# Substitutions in a minibinder against a bacterial phage tail protein

The target was a phage tail protein from bacteria: MSVINRATAHYAAQERLIISVPEWGDESGPLMVHVFPMTMAEVNLMQKIASKKASNIEQAANIIVVKAKDESGKRIFSINDRDKLMQEADYRVVSRIAEKIEEHFFGDLDTHKGNSDATPSDATS

The starting binder was: SIEKIIELIEGAMEKLREALAIAKKYEKGEDVSEEDVRHSIYNALFYLNMGSEDLEEELEELQ

All structures and binding effects were predicted from computer-generated complexes, not measured.

## The binder's two helices

The first variant, Asn43Leu, replaced a second-helix asparagine that hydrogen-bonded to target Arg82. Enhanced binding was predicted, and the substitution was kept. Leu43 only grazed target Ile49 and Arg82, so the benefit may have come from sheltering a nonpolar group in place of an amide.

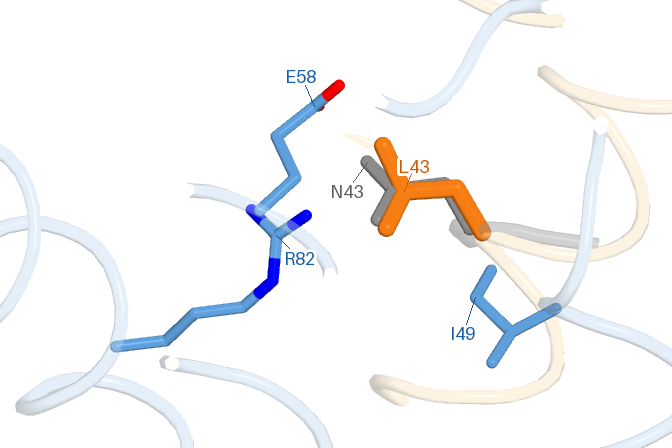
Asn43Leu (old side chain gray, new orange) with target Ile49, Glu58 and Arg82 (blue). Only one of the repeated predictions is pictured each time, with dashes for its possible hydrogen bonds; the text goes by what most predictions agree on, which may be fewer bonds.

Lys4Glu+Gly11Asn+Met50Leu altered two first-helix residues, near target Ser78 and Asn80 respectively, and a methionine lying against target Val65, Val66, Arg75 and Ile79. Predicted affinity improved, and all three were carried forward. Glu4 and Asn11 hydrogen-bonded to target Asn80, while Leu50 exchanged the valines for target Leu45. Any of these could have helped.

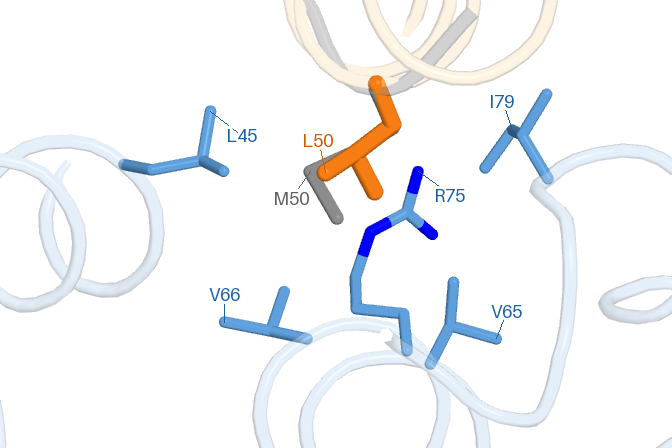
Met50Leu among target Leu45, Val65, Val66, Arg75 and Ile79.

His39Tyr enlarged a second-helix ring resting on target loop residues Ser51 and Lys53. This form was predicted to grip about as tightly as the best design so far and was not retained. Tyrosine additionally reached target Ile49 and Ala54, apparently to little effect.

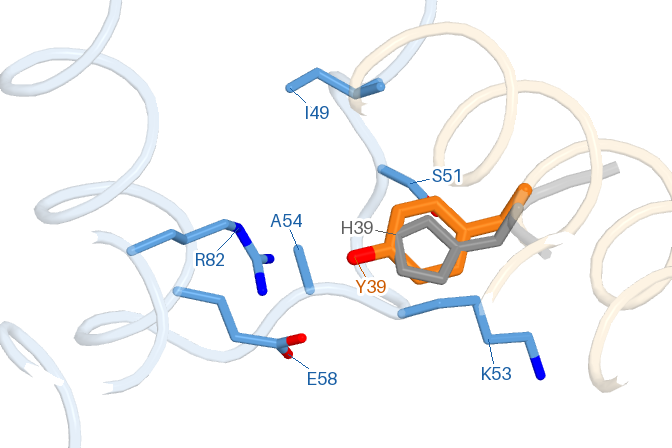
His39Tyr beside target Ile49, Ser51, Lys53 and Ala54.

Glu4Ala removed a hydrogen-bonding partner of target Asn80. With it included, the binder was expected to track the best design so far closely, and Glu4 stayed. Alanine scarcely reached Asn80, suggesting that the bond was dispensable.

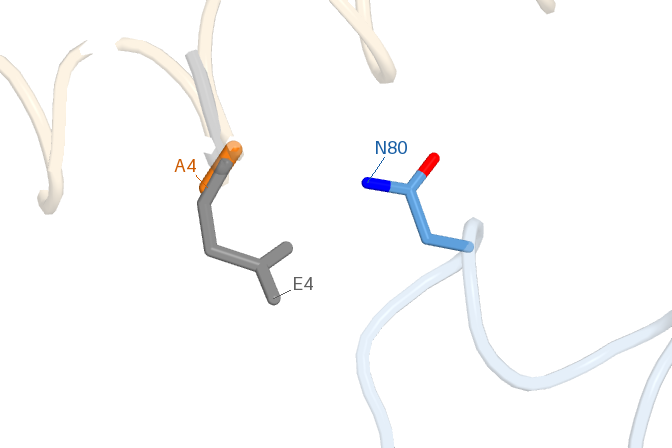
Glu4Ala next to target Asn80.

## The central aromatic residues and their surroundings

Phe46Tyr+Asn49Arg changed a ring nestled among target Leu45, Ile49, Asn62, Val66 and Ile79, and an asparagine touching that same leucine. The binder ended up far weaker in prediction. Tyr46 kept those neighbours and hydrogen-bonded to the Asn62 backbone, while Arg49 merely brushed the target. Burying a hydroxyl may have cost more than the bond repaid, although the arginine could also have been responsible.

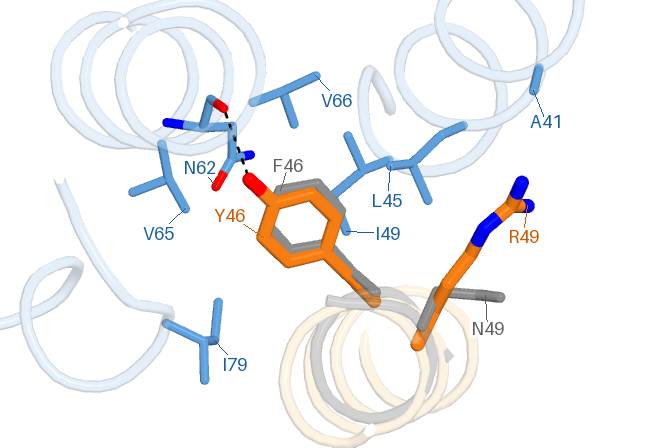
Phe46Tyr+Asn49Arg with target Leu45, Ile49, Asn62, Val66 and Ile79.

Lys15His+Tyr47Leu replaced a lysine grazing target Asp83 and a tyrosine that lay against target Ile79 and Arg82, hydrogen-bonding to the latter. A large predicted impairment followed. His15 made only faint contacts, Leu47 retained only Ile79, and binder Phe46 lost its contact with that isoleucine. Removing the ring plausibly unsettled the central packing.

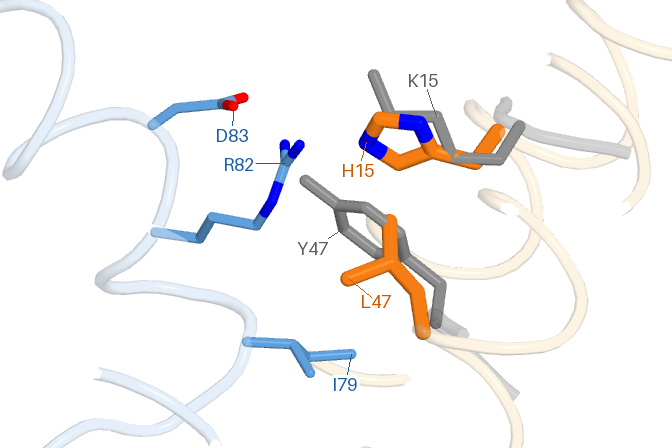
Lys15His+Tyr47Leu facing target Ile79, Arg82 and Asp83.

Lys15Arg preserved the positive charge near target Asp83. Computed affinity was essentially unchanged, and lysine remained. Arginine likewise hardly met the aspartate, suggesting a peripheral position.

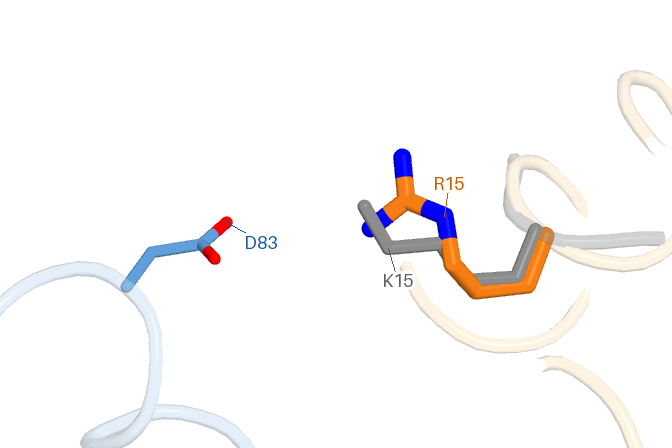
Lys15Arg near target Asp83.

## Along the second helix and the preceding loop

His39Arg+Glu53Asn replaced the histidine on target Ser51 and Lys53 and a glutamate salt-bridged to target Arg75. This form was predicted to grip less tightly. Arg39 paired with target Glu58, but Asn53 scarcely reached Arg75. The new ion pair apparently did not offset the contacts surrendered.

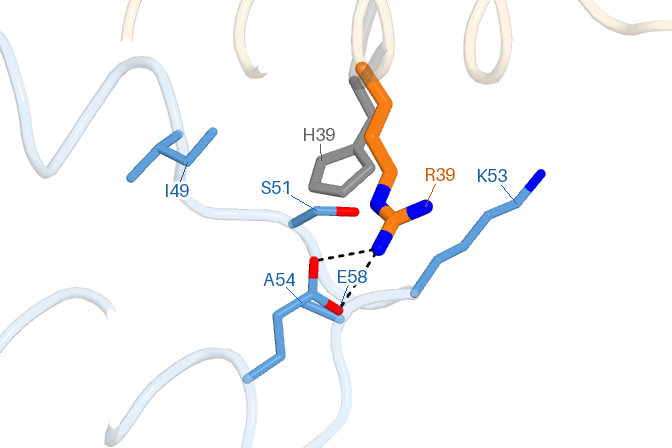
His39Arg with target Ser51, Lys53 and Glu58.

His39Arg+Leu50Tyr+Glu53Gln changed the same two positions and the leucine against target Leu45, Arg75 and Ile79. This binder was expected to underperform the best design so far. Tyr50 added target Val66, Gln53 offered Arg75 only a hydrogen bond, and Arg39 paired with target Glu58 while approaching the positive Arg82. Both Arg39 variants also lost the Glu53 salt bridge, so the causes could not be separated.

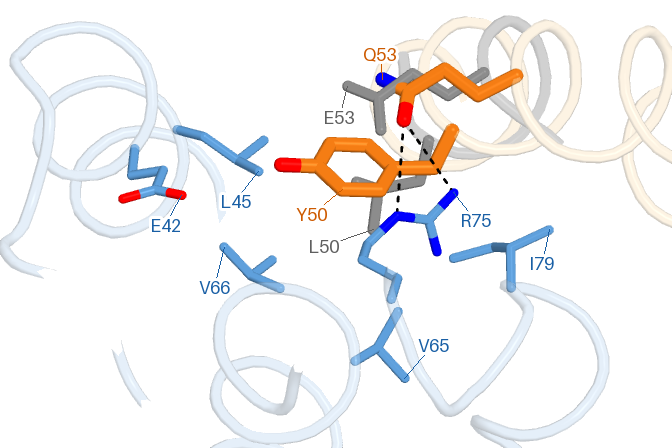
Leu50Tyr+Glu53Gln with target Leu45, Val66, Arg75 and Ile79.

Ser33Asp+His39Tyr altered a loop serine that skimmed target Lys53, along with the histidine on target Ser51 and Lys53. The result was a stronger predicted binder, which became the best design so far. Asp33 formed a salt bridge with Lys53, and Tyr39 lay along the target loop and hydrogen-bonded to target Glu58. Since His39Tyr alone had been neutral, the aspartate probably made the difference, by itself or together with the tyrosine.

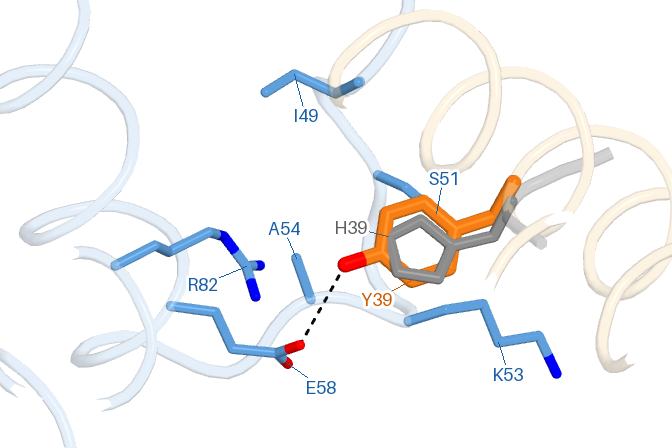
His39Tyr with target Ser51, Lys53, Ala54 and Glu58.

Tyr47Arg removed the ring against target Ile79 and Arg82. Modelled binding was severely impaired. Arg47 kept the isoleucine contact, hydrogen-bonded to target Asn80 and paired with target Asp83, but lost Arg82. As in the Leu47 variant, the tyrosine's packing and hydrogen bond seemed hard to replace.

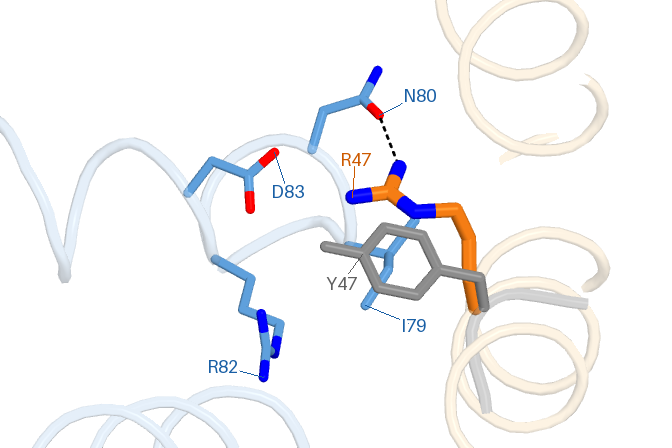
Tyr47Arg among target Ile79, Asn80, Arg82 and Asp83.

Leu43Phe+Glu57Ser changed the leucine lightly touching target Ile49 and Arg82 and a glutamate paired with target Lys74. Predicted affinity was reduced. Phe43 settled against Arg82, but the Lys74 salt bridge disappeared, as did that between binder Asp33 and target Lys53. These losses may have outweighed the added packing.

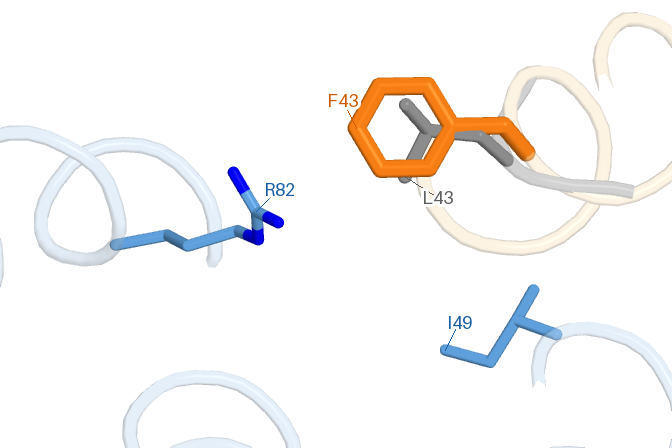
Leu43Phe beside target Ile49 and Arg82.

## The binder's acidic flanks

Asp33Gly+Asp54Ala removed two carboxylates. Asp33 had paired with target Lys53, while second-helix Asp54 had paired with target Arg75, touched its neighbour Ser78 and hydrogen-bonded to the target backbone at Ile79. This form was predicted to grip far less tightly. Neither new residue held a steady contact, and binder Tyr47 and Leu50 lost their hydrogen bonds, suggesting a wider loosening.

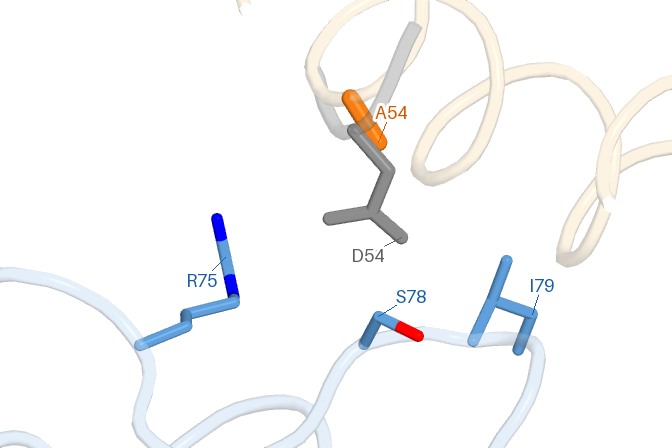
Asp54Ala with target Arg75, Ser78 and Ile79.

Asp36Tyr+Leu50Val+Asp54His replaced another salt-bridge partner of target Lys53 and two residues engaging target Arg75 and Ile79. The binder was expected to fall far behind the best design so far. Tyr36 touched Lys53 without charge pairing, Val50 retained only Ile79, and His54 only target Ser78. Lost ion pairs and reduced packing could both have contributed.

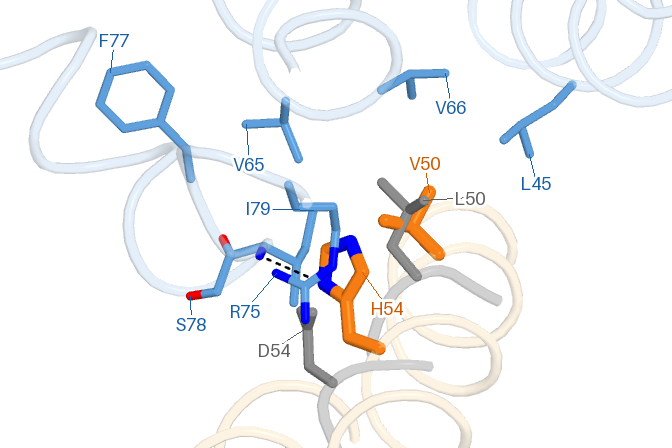
Leu50Val+Asp54His with target Leu45, Arg75, Ser78 and Ile79.

Asp54Arg alone reversed the charge facing target Arg75. The binder came out weaker in prediction. Arg54 lost the aspartate's contacts and sat near target Lys74, which no longer paired with binder Glu57. Repulsion from this basic patch was a likely contributor.

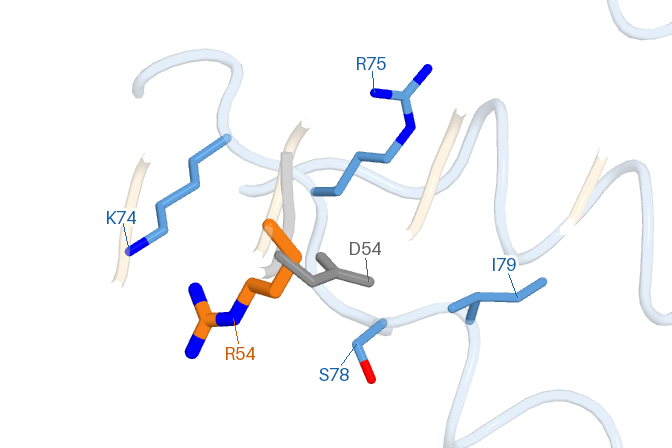
Asp54Arg near target Lys74, Arg75, Ser78 and Ile79.

Asp33Ser+Glu35Arg+Asp36Asn replaced the acidic cluster around target Lys53, in which Glu35 also hydrogen-bonded to target Ser51. A large loss of predicted binding followed. Ser33 and Asn36 made no lasting contact, and Arg35 only grazed the lysine, consistent with a need for negative charge there.

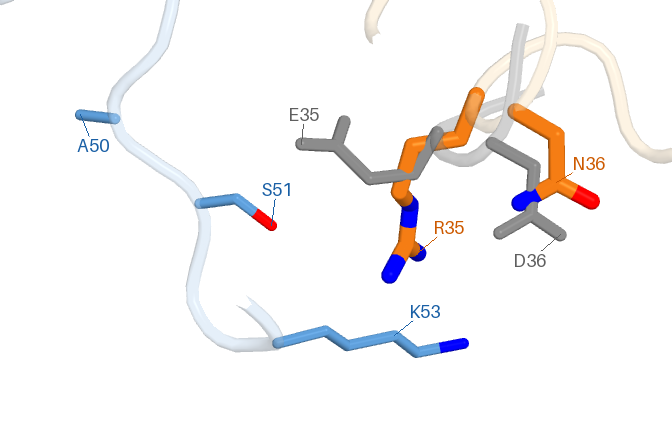
Glu35Arg+Asp36Asn beside target Ala50, Ser51 and Lys53.

## The interface as a whole

The best design overall, Lys4Glu+Gly11Asn+Ser33Asp+His39Tyr+Asn43Leu+Met50Leu, was predicted to bind far better than the start, through a confidently modelled interface: SIEEIIELIENAMEKLREALAIAKKYEKGEDVDEEDVRYSIYLALFYLNLGSEDLEEELEELQ

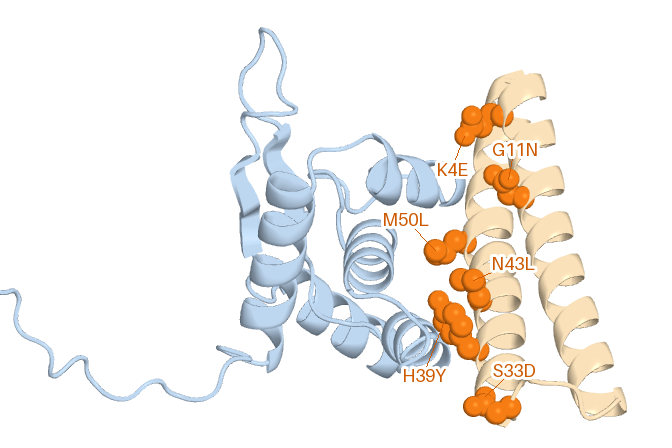
The final complex, with the target pale blue, the binder pale orange and side chains differing from the start as orange spheres.

The predictions favored a largely nonpolar centre on the binder's second helix: Phe46, Tyr47 and Leu50 over the target surface around Leu45 and Ile79, with leucine at position 43. They favored acids on both flanks, at binder positions 33, 35 and 36 for target Lys53, and at 53, 54 and 57 for target Lys74 and Arg75. Single substitutions supported Leu43, Tyr47 and Asp54, whereas the other preferences rested on combined changes. Binder positions 4, 15 and 39 each tolerated a replacement. The predictions disfavored removing the Tyr47 ring, neutralizing or reversing the flanking acids and, less certainly, adding a hydroxyl to Phe46, even when a new hydrogen bond or salt bridge appeared in exchange.